Tuning a minibinder against a VapC family toxin

The target is a type II toxin-antitoxin system VapC family toxin from Aurantimonadaceae.

Target sequence: MRHPSVYLDTNIVIRLIEYRDEEVQAFLRSIHTRDGMVVSSELTPAEALVLPIKERDHELVAHYEDFLSTEVGIVIVPVSRTVLRRCAELRAEFGGRTPDAIHVASAIEPECQYFLTADRRIRAPTTLEMLDIGTLQDWSASP

Starting binder sequence: MTEAEREVAEFIKEAKEEANEAIEVVEEQAENGEITEAQAEKKIKDIFIGFDLRLFNFTFKVKKAANQ

Co-folded model of the target and the binder:
Amino acid sequence: MRHPSVYLDTNIVIRLIEYRDEEVQAFLRSIHTRDGMVVSSELTPAEALVLPIKERDHELVAHYEDFLSTEVGIVIVPVSRTVLRRCAELRAEFGGRTPDAIHVASAIEPECQYFLTADRRIRAPTTLEMLDIGTLQDWSASP
Amino acid sequence: MTEAEREVAEFIKEAKEEANEAIEVVEEQAENGEITEAQAEKKIKDIFIGFDLRLFNFTFKVKKAANQ
Repeated sequence: MRHPSVYLDTNIVIRLIEYRDEEVQAFLRSIHTRDGMVVSSELTPAEALVLPIKERDHELVAHYEDFLSTEVGIVIVPVSRTVLRRCAELRAEFGGRTPDAIHVASAIEPECQYFLTADRRIRAPTTLEMLDIGTLQDWSASP
Repeated sequence: MTEAEREVAEFIKEAKEEANEAIEVVEEQAENGEITEAQAEKKIKDIFIGFDLRLFNFTFKVKKAANQ
């Protein structure tokens, strides 16, 4: 595989930051080692920061904002009209909820290969390979 | 060992030392009653999160420079 690209939905970002999930960490390191791309959306902080802000956890908010900064090398896709139109097209074809479809549309826009999620209900075009967090070890062990 | 691998290893060593020193300060504060055990646990968690982020950021920066 040449330069892998993976999209992280909000739940994965929460697991990485707050739960220090070692399998997600190892997966992301393998993406970086292969000169790959780690992608998420401006929707991600909108979802992830709600509880930390409510709890006035300024340090955790700063951690999220640092990780979701383009200065770290993660690509953050804006929630543009183009993304929202694709979101509508995805929902028309596959159903589902608007936030999930925005994430999928945001993965398609920069042509991500993988969509990493903990929600097996999310549907996407076959050009986007859906990876479940519970099976990451199987993916990394594959030659 | 490549130059990039050496730089990452040196960074990890230094970052671990800094994190350990910060943890020791927090543990002393809890021992002395300056903060509660819950407050100490939260501060230590923040130190680990910060370490993880520093490592992630450094690794990406080193890889990017090596590819240029």

All structures and binding changes here are computed by a model that scores predicted interfaces, and none is measured.

Q: Phe48, in the binder's second helix, rests against the target's Arg20. What does p.Phe48Leu do?

A: The variant scores above the starting design and becomes the running best. Leu48 still lies against Arg20, and the backbone of binder Asp46 gains a hydrogen bond to target His63. A smaller nonpolar side chain seems sufficient beside the arginine, though the contacts leave the cause of the gain uncertain.

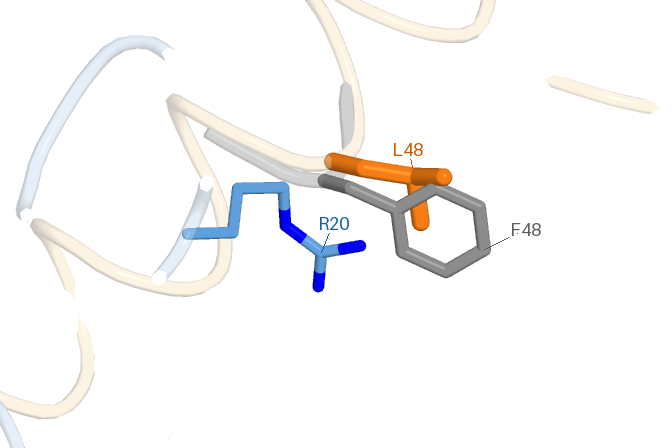
The p.Phe48Leu site, with the old side chain in gray, the new one in orange and target Arg20 in blue. These views use one predicted model apiece and draw its polar contacts as dashes; the description keeps to bonds found in a majority of the models.

Q: On the same helix, binder Asp46 touches target Glu59, sits near the like charges of Glu59 and Asp57, and bonds to His63 through its backbone. How does p.Asp46Phe fare?

A: It scores far below the running best and is dropped. The model cannot place this binder with confidence, so there are no new contacts to read. A bulky, nonpolar ring is probably a poor match for this polar patch.

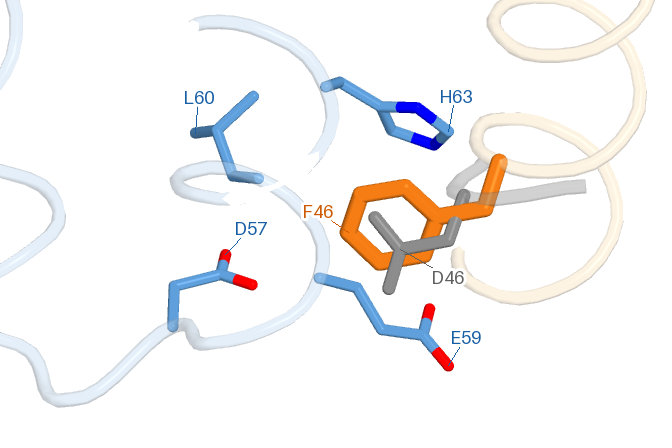
Substitution p.Asp46Phe beside target Asp57, Glu59, Leu60 and His63.

Q: Binder Asp52, also in the second helix, forms a salt bridge with target Arg20 and a hydrogen bond with Gln25. What happens with p.Asp52Ala?

A: This step lands far below the running best, so Asp52 stays. No reliable bound arrangement is predicted. Alanine's methyl group can neither pair with a charge nor accept a hydrogen bond, which suggests that the aspartate's polar contacts help hold the binder in place.

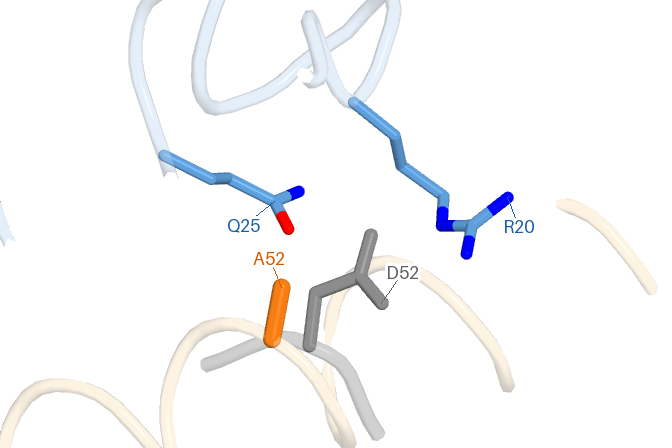
Substitution p.Asp52Ala with target Arg20 and Gln25.

Q: Binder Asp46 still faces the target's acidic Asp57 and Glu59, with its backbone bonded to His63. What comes of p.Asp46Ser?

A: Serine scores above the running best and is carried forward with Leu48. Its hydroxyl hydrogen-bonds to target Glu59 and His63, and the backbone bond remains. Elsewhere, binder Phe56 loses contact with target Val72, and binder Lys63 loses a salt bridge to target Asp35. The likely lesson is that this spot suits a small side chain able to form hydrogen bonds.

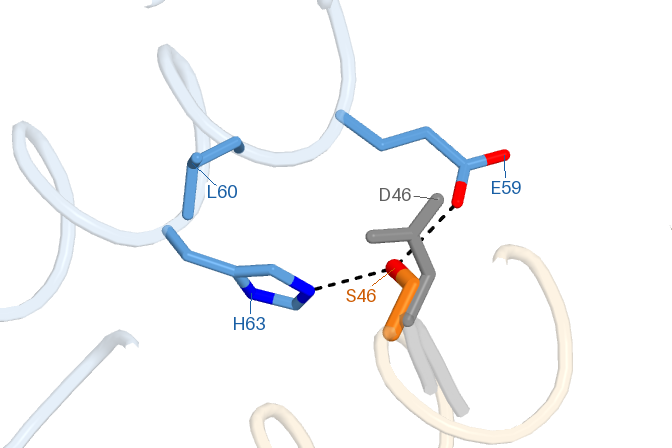
Substitution p.Asp46Ser next to target Glu59, Leu60 and His63.

Q: Farther along the helix, binder Phe60 lies against target His32 and Gly73. What is the effect of p.Phe60Ala?

A: The design scores above the running best, and Ala60 is kept. Alanine still touches His32 and meets target Val72 in place of Gly73, while binder Lys45 stops leaning on target Glu18. The ring may have been too large here, with a methyl group letting the helix settle more comfortably.

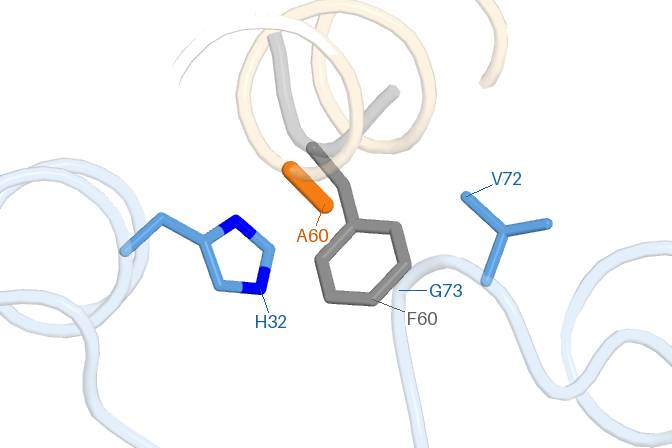
Substitution p.Phe60Ala among target His32, Val72 and Gly73.

Q: Binder Asp52 pairs with target Arg20 and hydrogen-bonds to Gln25. Where does p.Asp52Tyr land?

A: Far below the running best, which stays as it is. The predicted complex is too uncertain to interpret. Tyrosine can form hydrogen bonds, but it is uncharged and much larger, so it probably cannot stand in for a short carboxylate.

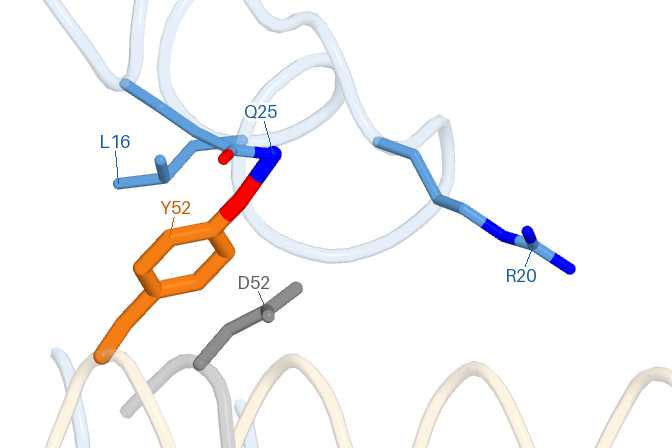
Substitution p.Asp52Tyr near target Leu16, Arg20 and Gln25.

Q: Binder Phe56, a helical turn beyond Asp52, nestles among target Leu28, His32, Val38, Phe67 and Gly73. How does p.Phe56Tyr compare?

A: It scores about level with the running best, and Phe56 is retained. Tyrosine keeps the packing except at Val38 and adds hydrogen bonds to His32 and the backbone of Gly73. Those bonds may only repay the cost of taking a hydroxyl out of water and into a largely nonpolar site.

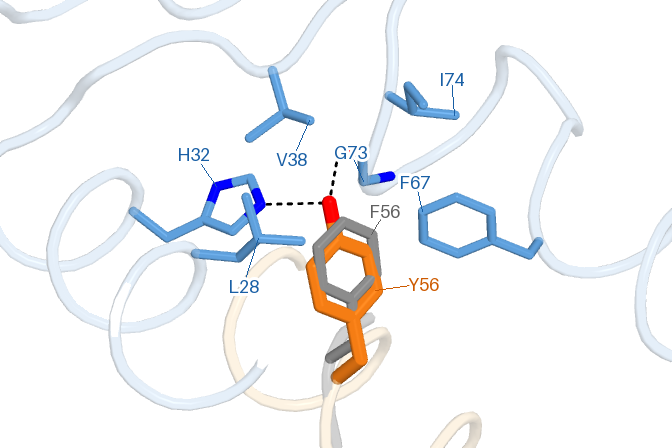
Substitution p.Phe56Tyr with target Leu28, His32, Val38, Phe67, Gly73 and Ile74.

Q: Binder Leu48 lies alongside target Arg20. What follows from p.Leu48Tyr?

A: The score hardly moves, so leucine stays. Tyr48 leans on the same arginine. Phenylalanine, leucine and tyrosine all make this contact, so it does not explain why leucine scores above one aromatic residue and level with the other.

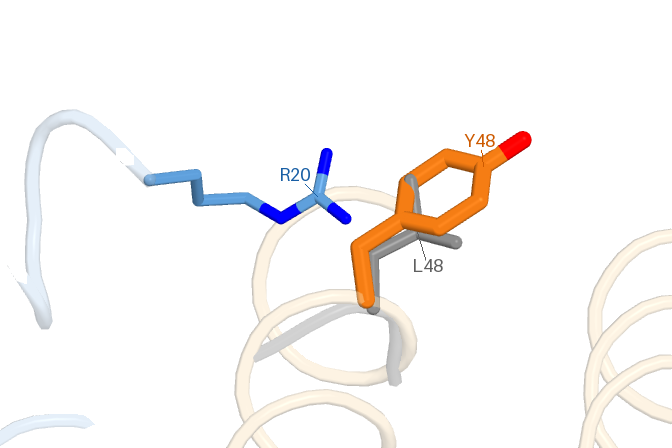
Substitution p.Leu48Tyr beside target Arg20.

Q: The carboxylate of binder Asp52 engages target Arg20 and Gln25. What does p.Asp52Ser change?

A: This variant scores below the running best and is set aside. Ser52 touches Arg20 but makes neither the salt bridge nor the bond to Gln25. Binder Lys45 also loses a hydrogen bond to the backbone of target Glu18, while binder Asn57 gains one to the backbone of target Gly73. Taken with alanine and tyrosine, serine suggests that position 52 needs aspartate's charge and shape, and that being small and polar is not enough.

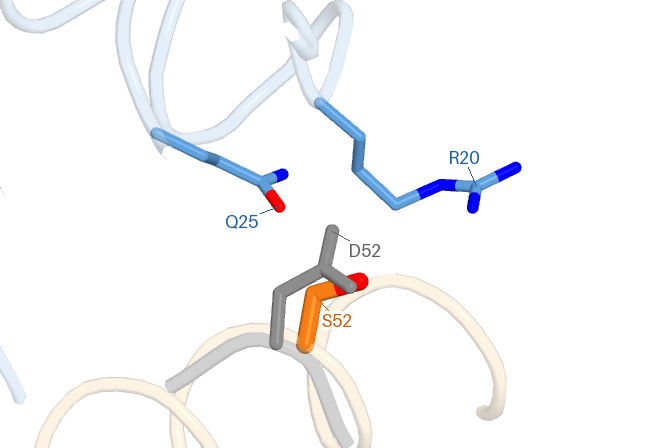
Substitution p.Asp52Ser next to target Arg20 and Gln25.

Q: Toward the end of the second helix, binder Lys63 rests on target His32 and Thr33. How does p.Lys63Tyr score?

A: Far above the running best, so Tyr63 joins Ser46, Leu48 and Ala60. The tyrosine touches the same target residues, so the list of partners alone does not explain the jump. Plausibly, a flat, rigid ring covers the histidine and threonine better than a flexible lysine does and gives up less freedom of movement in doing so.

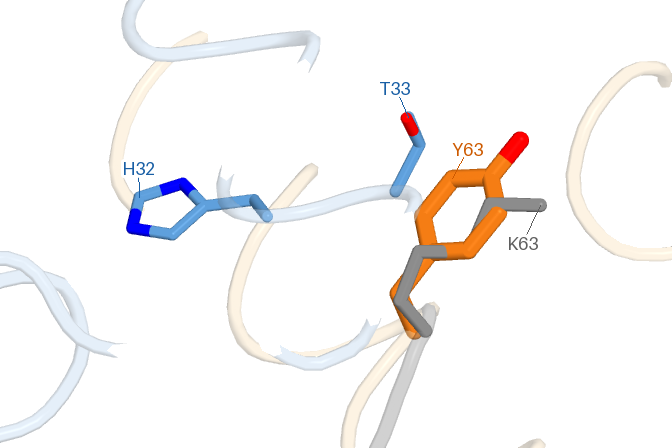
Substitution p.Lys63Tyr with target His32 and Thr33.

Q: Earlier in the helix, binder Lys45 hydrogen-bonds to the backbone of target Glu18. What results from p.Lys45Asn?

A: The step is roughly a tie with the running best and is not adopted. The shorter Asn45 only grazes target Glu18 and Arg20. Meanwhile, binder Leu53 reaches target Ile17, and binder Asn57 bonds to the backbone of target Gly73. Either the lysine's bond is worth little or these new contacts make up for it.

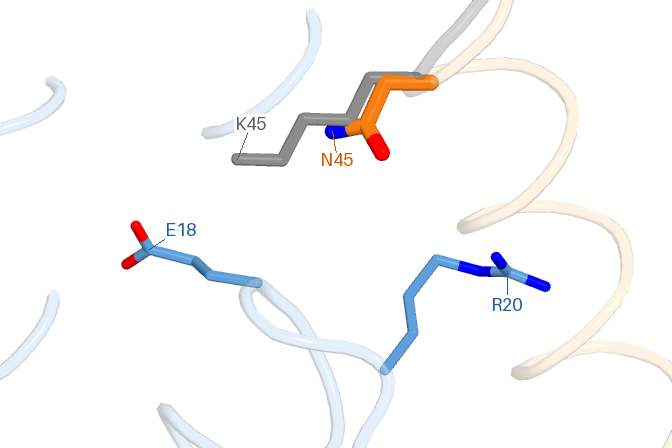
Substitution p.Lys45Asn near target Glu18 and Arg20.

Q: In the middle of the binding face, binder Leu53 sits against target His63 and Phe67. What happens with p.Leu53Ala?

A: It scores about the same as the running best, which keeps its leucine. Ala53 touches Phe67 but no longer His63. Binder Ile49 loses contact with target Ile17, and binder Asn57 picks up the bond to the target's Gly73 backbone. Despite its central location, the leucine's extra bulk appears to add little.

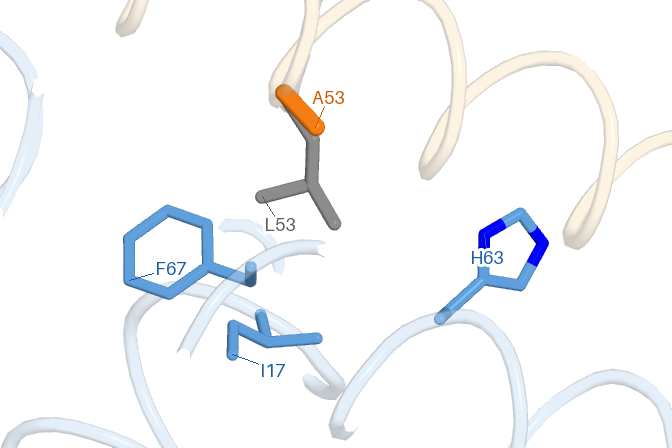
Substitution p.Leu53Ala among target Ile17, His63 and Phe67.

Q: Near the binder's C terminus, Asn67 touches Asp35 in a target loop. What does p.Asn67Phe do?

A: The two designs score nearly alike, and Asn67 remains. The new ring contacts target Arg34 as well as Asp35. These charged residues at the edge of the site probably offer a nonpolar ring little shelter from water, so the wider contact brings no clear benefit.

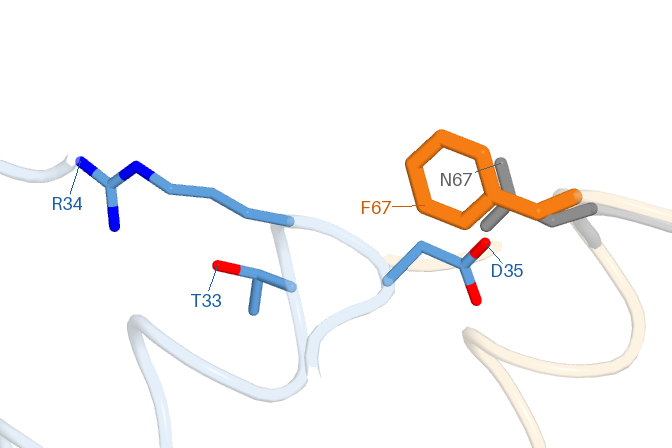
Substitution p.Asn67Phe beside target Thr33, Arg34 and Asp35.

Q: Binder Ala60 meets target His32 and Val72. How does p.Ala60Met fare?

A: Methionine scores below the running best and is discarded. It touches His32 and trades Val72 for target Gly73, while binder Thr59 comes into contact with His32. Met60 thus has the partners that Phe60 had, and both score below alanine in their respective comparisons, which suggests there is little room here.

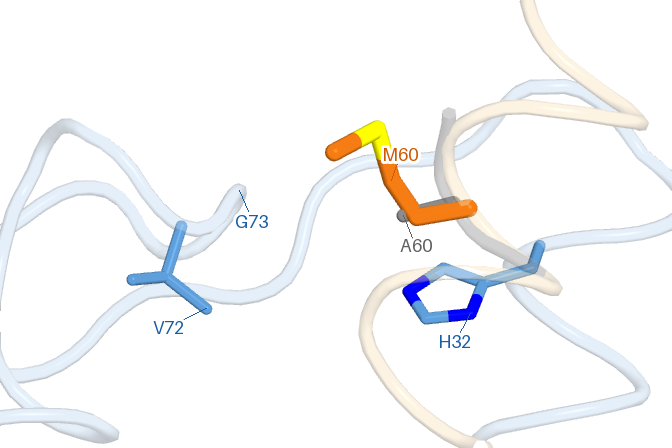
Substitution p.Ala60Met with target His32, Val72 and Gly73.

Q: Binder Ser46 hydrogen-bonds to target Glu59 and His63. What is the effect of p.Ser46Asp, which restores the starting residue?

A: It comes out about even with the running best, and Ser46 stays. Asp46 touches Glu59 and again lies near the like charge of target Asp57, while binder Ile49 loses contact with target Ile17. This time the aspartate bonds to His63 through its side chain as well as its backbone, which may offset the repulsion. Serine's earlier advantage seems to depend on the rest of the binder, which has since changed at positions 60 and 63.

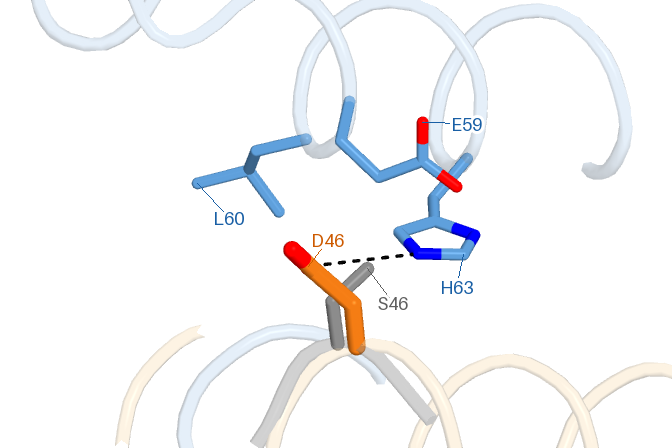
Substitution p.Ser46Asp next to target Glu59, Leu60 and His63.

Q: Binder Gly50, within the second helix, only brushes target His63. Where does p.Gly50Ser land?

A: Essentially level with the running best, so glycine is retained. Ser50 makes similarly faint contact with His63, and binder Asn57 gains the bond to the target's Gly73 backbone. The position probably lies too far from the target for a small side chain to matter much.

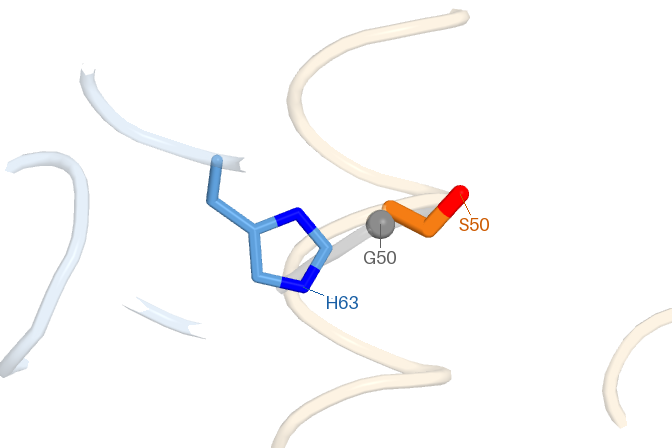
Substitution p.Gly50Ser near target His63.

The best design overall is p.Asp46Ser/p.Phe48Leu/p.Phe60Ala/p.Lys63Tyr. It scores far above the starting design in predicted binding, and its interface is modelled with confidence.

Final binder sequence: MTEAEREVAEFIKEAKEEANEAIEVVEEQAENGEITEAQAEKKIKSILIGFDLRLFNFTAKVYKAANQ

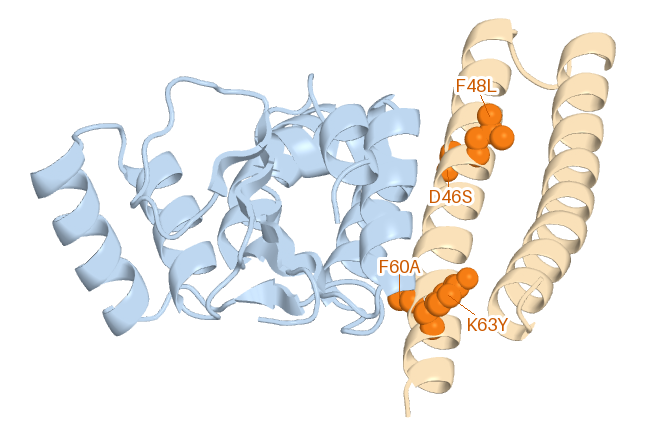
The whole final complex, with the target in pale blue, the binder in pale orange and the side chains that differ from the start as orange spheres.

For this target, the predictions favor a helix that combines a charged anchor with well-fitted packing. The anchor is binder Asp52, paired with target Arg20 and bonded to Gln25, and every replacement tried scores below it. Nearby, binder Leu48 rests on Arg20, and binder Ile49, which is never varied, contacts target Ile17, Arg20 and His63. Binder position 46 suits a small polar residue such as serine, facing target Glu59 and His63.

Around target His32, the predictions favor a small residue at binder position 60 and tyrosine at 63, the source of the largest single gain. An aromatic ring at binder position 56 fills the patch by target Leu28 and Phe67, with phenylalanine and tyrosine scoring alike. The substitutions tried at binder positions 45, 50, 53 and 67 make little difference. The choices to avoid, by these predictions, are a bulky nonpolar ring at 46, a large side chain at 60 and the loss of the carboxylate at 52.